Reshaping a nanobody against a Hippea DUF507 family protein

The surface that this nanobody covered on its target, a DUF507 family protein from Hippea, was mostly helical, with hydrophobic side chains lying between a glutamate-bearing stretch and a run of lysines. The structures and changes in binding described here were all computed, and none was measured.

Target sequence, possibly one domain of the protein: MALNKREIELLADKIAVNLLKDGNIRLLKDISLLKGIAKDVLEEDADKEKEIDAKTKELLRKFSSEIEKEGADSSKLFIMTKKKVAKKEGFLL

Starting nanobody, numbered sequentially rather than by an antibody scheme: DVQLVESGGGLVQPGGSLRLSCAASGRGRGFLIMGWFRQAPGKEREFVVAINADGGTYDAVSLEGRFTISRDNAKNTVYLQINSLRPEDTAVYYCASYVPVVDVDVDDEDDVDYWGQGTLVTVSS

This is the structural model for those sequences.
């Protein structure tokens, strides 16, 4: 499930603070730059997952008559199909 | 959820034939790709054959056509006909099924969505 904008902001703040506490990163500039980099990485990941969700929905739409005819659980099929779409795209869920 | 139940395993003599069955139950069973893997003692599980809902088949090249799959959609059952049995065909045979919404690699067991319990085929020598 993709992170929303508020969750991304919170996580980026926590990542930046913990990296500074661990001493693995020394700031050459304001902590705002580190938070911005973390946010950009998390947003890119969330955007990729949204693309995978959209692709999964499109594939299931093409199978909608078979799904309906067989009475298959569309929520379960979404989860199973998303897993395979992510695998083919090299995306870790 | 789909469940797969195999039957028809047993002890046979070399040169004989055997037919295995796999009955599918549960919602969504009718559009699945269905197939068979086998695992001989001390070996990795290997793909045998598969069939999609409209009857197209996929065969493992190494088995040279001695294994024939067929499908009865009215009974939601697939059959594996094994002819000219050899001692090296001794294995547990597993029914497998795949949700075909995404293209699947039938010989990749990680793409299998549902497994049966297995049925033992022993070819005496």
């Amino acid at each position: 499930m993709a992170l929303n904008k508020r969750e991304i902001e919170l996580l980026a703040d926590k990542i930046a603070v913990n990296l500074l506490k661990d001493g693995n990163i020394r700031l050459l500039k304001d902590i705002s730059l580190l938070k911005g980099i973390a946010k950009d990485v998390l947003e890119e990941d969330a955007d990729k997952e949204k693309e995978i969700d959209a692709k999964t929905k499109e594939l299931l739409r093409k199978f909608s008559s078979e799904i309906e005819k067989e009475g298959a659980d569309s929520s379960k099929l979404f989860i199973m199909t998303k897993k395979k779409v992510a695998k083919k795209e090299g995306f870790l869920l | 959820d789909v469940q797969l139940v195999e039957s028809g395993g047993g002890l046979v003599q070399p040169g004989g034939s055997l037919r295995l069955s796999c009955a599918a139950s549960g919602r969504g069973r009718g559009f699945l790709i269905m197939g068979w893997f086998r695992q001989a003692p001390g070996k990795e599980r290997e793909f045998v054959v598969a069939i999609n809902a409209d009857g197209g088949t996929y065969d493992a090249v190494s088995l040279e056509g001695r294994f024939t799959i067929s499908r009865d959609n009215a009974k939601n059952t697939v059959y594996l006909q094994i002819n000219s049995l050899r001692p090296e065909d001794t294995a547990v045979y597993y029914c497998a099924s795949y949700v075909p919404v995404v293209d699947v690699d039938v010989d990749d067991e990680d793409d299998v969505d549902y497994w049966g319990q297995g049925t033992l085929v022993t070819v005496s020598s």

At the start, the binder's CDR1 lay against target E66, E70, G71 and A72. Its CDR3 reached from the target's hydrophobic L59, L60, F63, L77 and M80 to K84, K87 and K88. Each candidate carried mutations in the binder and was compared with the baseline, the best design up to that point.

The first candidate changed R to H at position 27 in CDR1 and was predicted to stabilize the complex. Like the arginine, histidine lay against target G71 and hydrogen-bonded to its backbone. Binder V102 newly touched target T81, but the contacts offered little explanation for the gain. H27 entered the baseline.

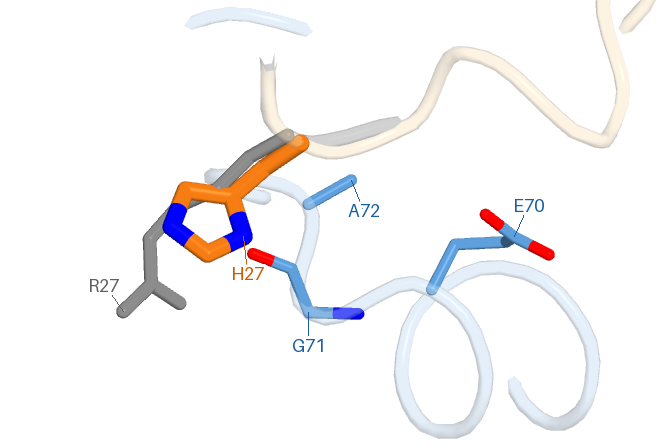
R to H at position 27 near target E70, G71 and A72, with the old side chain gray, the new one orange and target residues blue. Throughout, dashed lines are the polar contacts of just the one model drawn; the discussion ignores those that don't recur across predictions.

The next combined G to L at position 28, V to Y at position 99 and D to Y at position 111, which together were predicted to destabilize the complex. Binder L28 added packing on target E66 and E70, but H27 left target G71 and G30 lost its hydrogen bond to E70. In CDR3, Y99 lacked valine's backbone hydrogen bond to target K84. Y111 lay along target K84, K87 and K88, while binder D110 took over the salt bridge to K87. The lost hydrogen bonds may have outweighed the added packing.

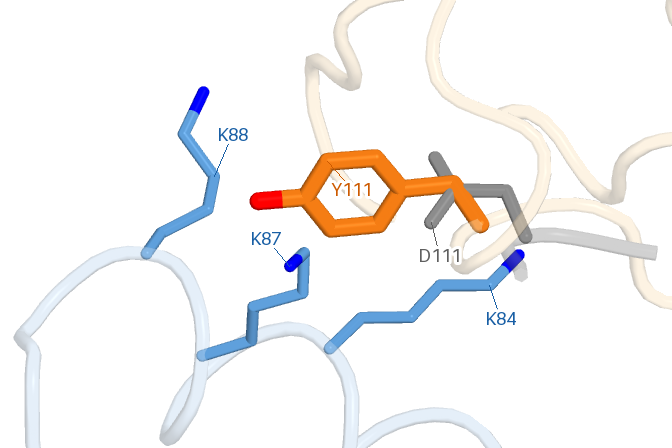
D to Y at position 111, with target K84, K87 and K88.

Alone, V to Y at position 99 was predicted to destabilize the complex strongly. Tyrosine touched target L77 and M80 as valine had, but without the backbone bond to K84. Binder F31 also came off target A72 and L77, and H27 lost its hydrogen bond, suggesting that the larger ring disturbed CDR1 in this setting.

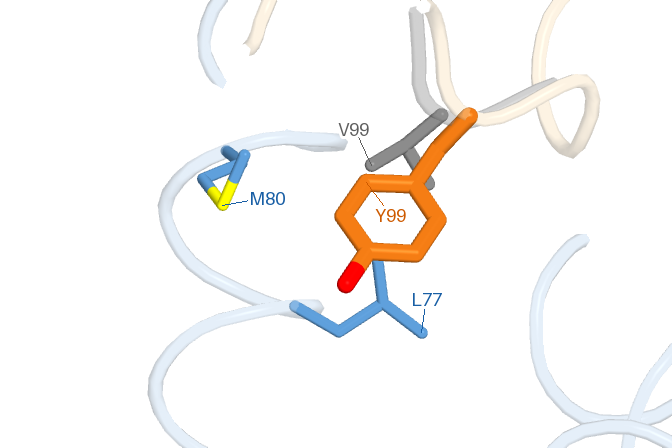
V to Y at position 99, with target L77 and M80.

Combining H to R at position 27, F to I at position 31 and V to Y at position 99 also gave a large predicted destabilization. Binder R27 held target G71, and Y99 again lacked the bond to K84. Isoleucine kept phenylalanine's contacts with target E66 and E70 but fell short of F63, A72 and L77, probably leaving hydrophobic surface poorly covered.

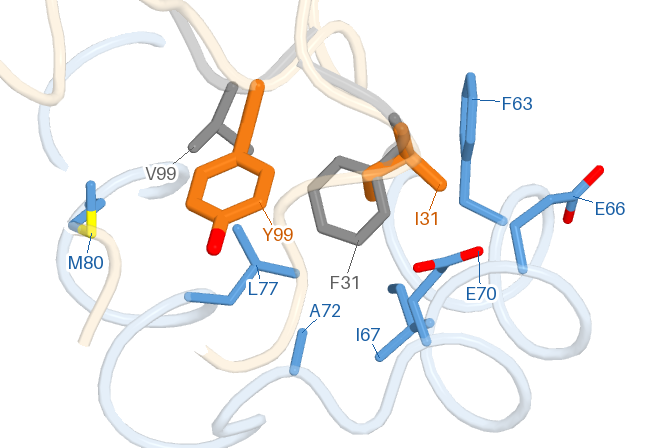
F to I at position 31 and V to Y at position 99, with target residues including F63, L77 and M80.

A candidate with G to L at position 28, V to F at position 101 and D to Y at position 111 was predicted to destabilize the complex greatly. Binder F101 exchanged target L59 and T81 for I67 and L77, and Y111 again lay along the lysines. L28 reached target A72 and L77, while binder F31 lost A72 and both H27 and G30 lost hydrogen bonds, a pattern consistent with crowding in CDR1.

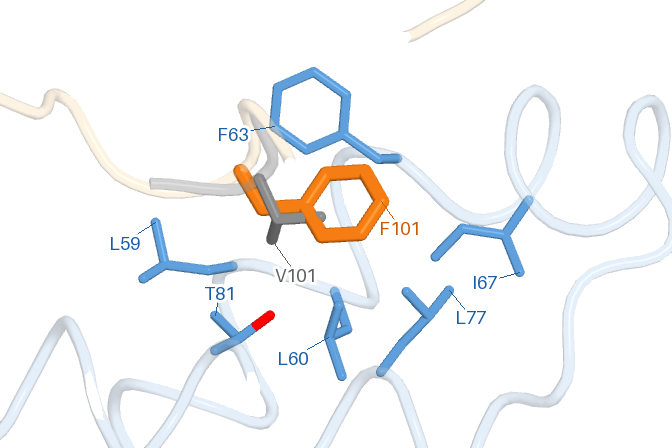
V to F at position 101, with target L59, L60, F63, I67, L77 and T81.

With V to F at position 101, D to E at position 103 and D to Y at position 111, the prediction was a more stable complex. Binder F101 packed on target F63, I67 and L77, a suitable setting for an aromatic ring, and E103 kept the backbone bond to K88. Y111 rested on the target lysines, whose long carbon chains can support a ring, while binder D110 paired with K87. H27 gained a hydrogen bond to the backbone of target E70. No single mutation could be credited, and all three joined the baseline.

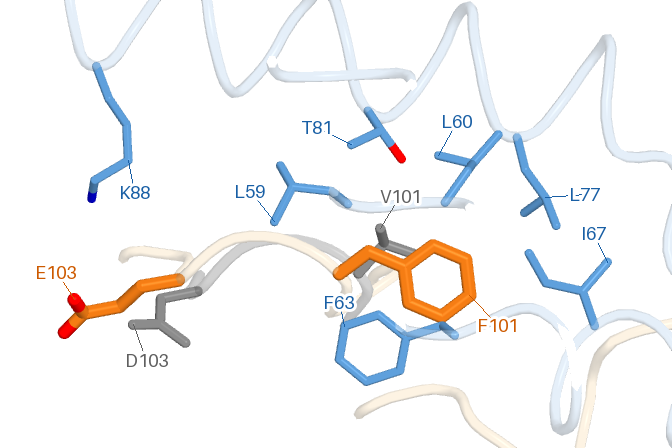
V to F at position 101 and D to E at position 103, with target residues including F63, I67, L77 and K88.

Changing F to T at position 101, V to I at position 102 and Y to H at position 111 was predicted to destabilize the complex severely. Threonine hydrogen-bonded to target T81 but gave up I67 and L77, and histidine no longer packed along the lysines. Binder I102 added target L59, but E103, V104 and D108 lost their lysine contacts. Replacing two large rings with smaller polar groups probably cost too much buried surface.

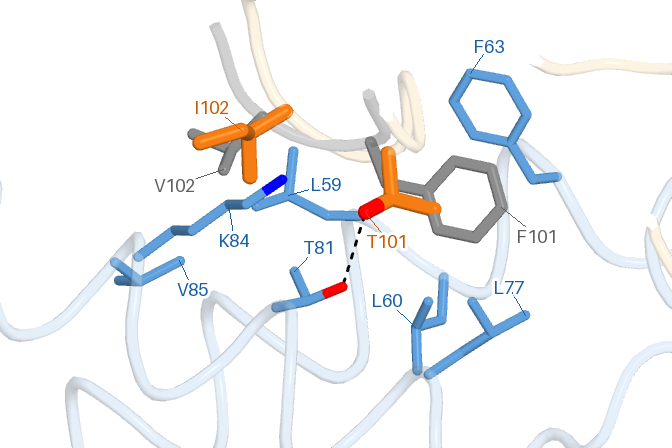
F to T at position 101 and V to I at position 102, with target residues including L59, F63, L77 and T81.

Next came D to N at position 110, D to M at position 113 and Y to F at position 114, with a large predicted destabilization. This candidate could not be placed reliably on the target, so its contacts were unknown. In the baseline, binder D110 and D113 formed salt bridges with target K87 and K84, and Y114 touched M80. Removing two negative charges opposite lysines was a plausible cause.

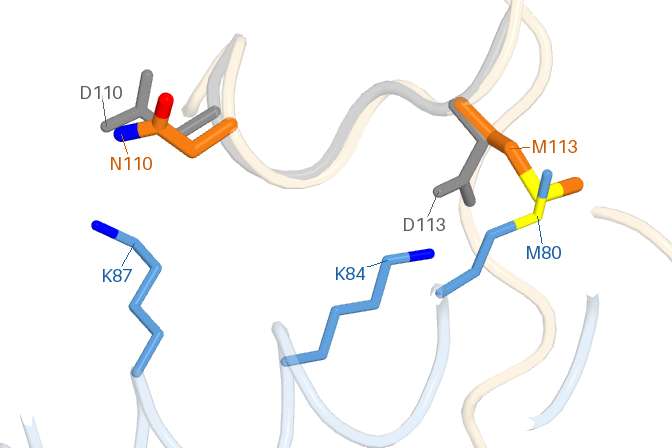
D to M at position 113 and D to N at position 110, laid onto the earlier design's pose, with target M80, K84 and K87.

By itself, G to L at position 28 was predicted to destabilize the complex sharply. Glycine had only grazed target E70 and A72, whereas leucine packed on both and on L77. Binder F31 lost A72 and L77, and G30 lost its bond to E70. Leucine and phenylalanine appeared to compete for the same space.

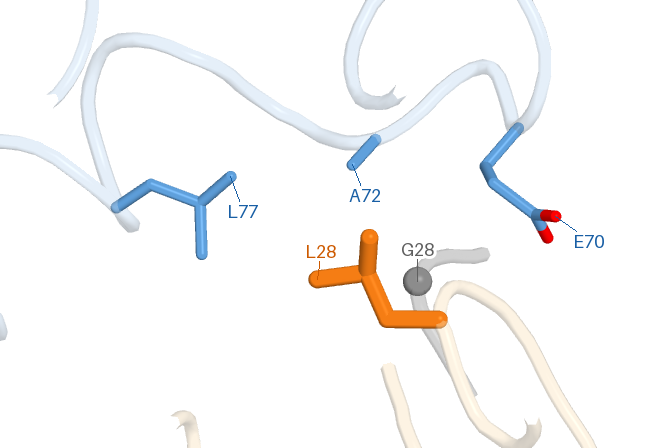
G to L at position 28, with target E70, A72 and L77.

The mutations G to N at position 30, Y to F at position 98 and V to S at position 104 together brought a steep predicted loss of stability. Binder N30 still hydrogen-bonded to target E70, but H27 lost its bond there and its packing on G71. Position 98 remained marginal, and serine gave up valine's packing on target K84. Either loop could have been responsible.

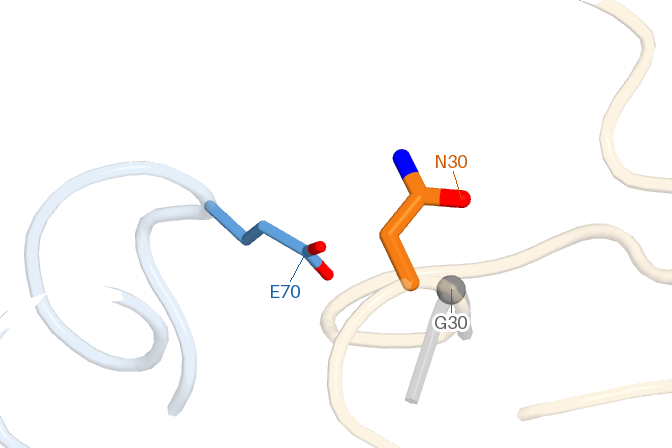
G to N at position 30, with target E70.

Another candidate joined G to L at position 28, F to I at position 31 and V to Y at position 99, and was predicted to stabilize the complex. Binder L28 packed on target E66, I67, E70 and A72, while I31 withdrew to little more than a brush with F63. Y99 covered target L77 and M80, and binder P100 and F101 regained F63 and L60, respectively. Both L28 and Y99 had been unfavorable alone on their respective baselines. Removing the ring at position 31 probably made room for them, with leucine filling space that isoleucine left. All three were carried forward.

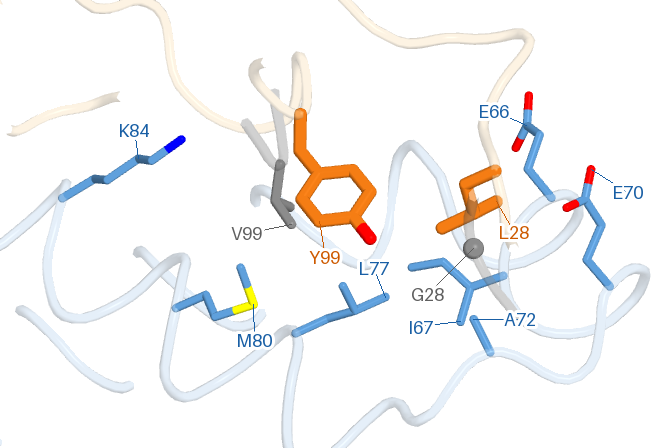
G to L at position 28 and V to Y at position 99, with target residues including E66, I67, E70, L77 and M80.

Restoring starting residues through H to R at position 27, F to V at position 101 and E to D at position 103 was predicted to destabilize the complex. Arginine hydrogen-bonded to the target backbone at E70 and G71, and aspartate kept the bond to K88. Valine returned to target L59 and T81 but left I67 and L77, perhaps a poorer fit than the ring.

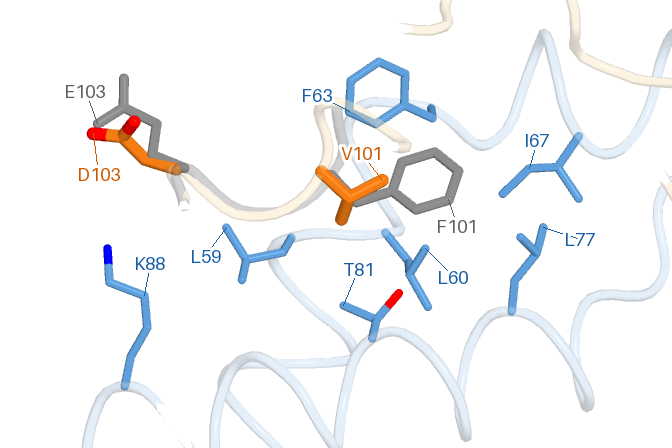
F to V at position 101 and E to D at position 103, with target residues including L59, I67, L77 and K88.

For V to M at position 102, E to D at position 103 and V to E at position 104, the prediction was again destabilization. Methionine added packing on target K84 and K88, aspartate kept its backbone bond, and glutamate formed a salt bridge with K84. However, binder D108 lost its salt bridge to target K87 and Y111 came off K88, so the new contacts may simply have displaced useful ones.

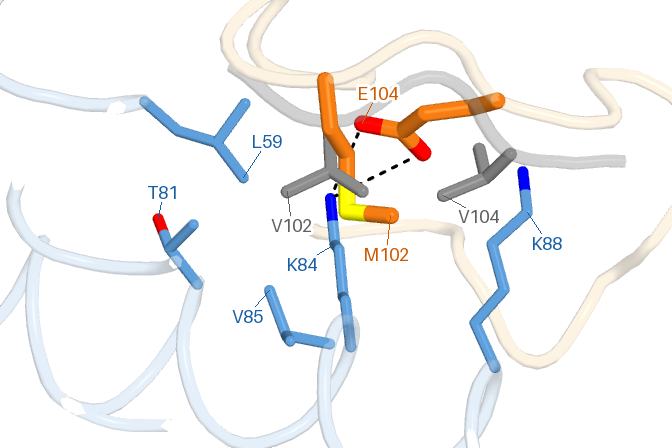
V to M at position 102 and V to E at position 104, with target residues including L59, K84, V85 and K88.

Y to F at position 99 left the predicted stability essentially unchanged. Either ring covered target L77 and M80, suggesting that the hydroxyl contributed little, although binder V104 slipped off target K84. The baseline kept tyrosine.

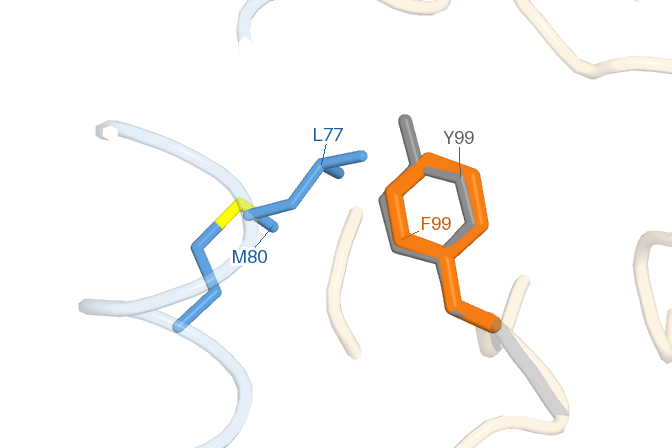
Y to F at position 99, with target L77 and M80.

Together, I to Y at position 31, Y to Q at position 98 and F to N at position 101 were predicted to destabilize the complex markedly. Binder Y31 touched target E66, L28 lost I67, and Q98 stayed peripheral. Asparagine hydrogen-bonded to target T81 and K84 but abandoned L60, F63, I67 and L77. As with threonine, polar bonds seemed a poor exchange for hydrophobic packing.

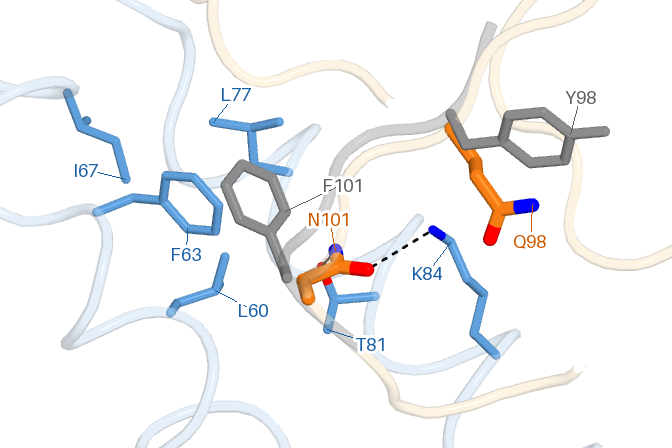
F to N at position 101 and Y to Q at position 98, with target residues including F63, L77, T81 and K84.

A candidate carrying L to A at position 28, F to L at position 101 and V to L at position 102 gave a large predicted destabilization. No dependable bound arrangement emerged, leaving the cause uncertain. The mutations shrank two well-packed side chains and enlarged the one facing target L59 and V85.

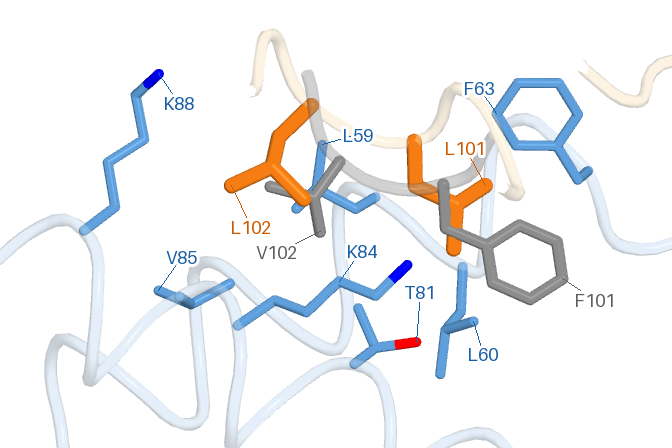
F to L at position 101 and V to L at position 102, with target residues including L59, F63 and V85.

The best design overall therefore carried H27, L28, I31, Y99, F101, E103 and Y111. It was predicted to form a far more stable complex than the starting nanobody, with a confidently modelled interface.

Final sequence: DVQLVESGGGLVQPGGSLRLSCAASGHLRGILIMGWFRQAPGKEREFVVAINADGGTYDAVSLEGRFTISRDNAKNTVYLQINSLRPEDTAVYYCASYYPFVEVDVDDEDYVDYWGQGTLVTVSS

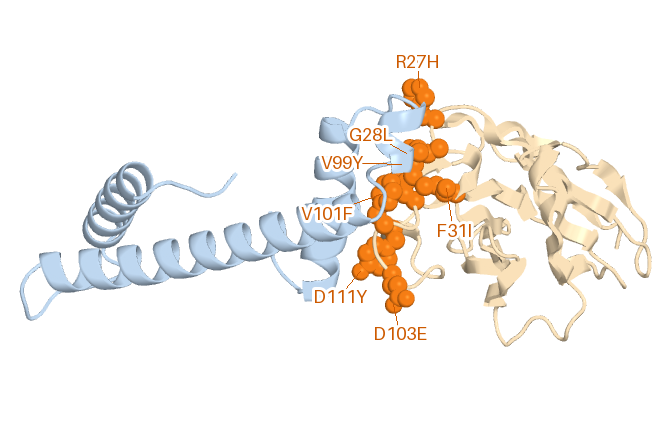
The whole final complex, with the target pale blue, the binder pale orange and side chains that differ from the start as orange spheres.

For this target, the predictions favored a hydrophobic center: phenylalanine at binder position 101 against target L60, F63, I67 and L77, with valine at 102 beside L59 and V85. Leucine at binder 28 and an aromatic ring at 99 were favored as a set with the smaller isoleucine at 31, and histidine was preferred at 27. Along the target's lysines, the favored design had tyrosine at binder 111, backbone hydrogen bonds from 103 and 111, and aspartates at 108, 110 and 113 facing K87 and K84. The predictions argued against enlarging binder 28 or 99 while F31 remained and, less directly because other mutations came along, against small polar residues at 101 or removing the charges at 110 and 113.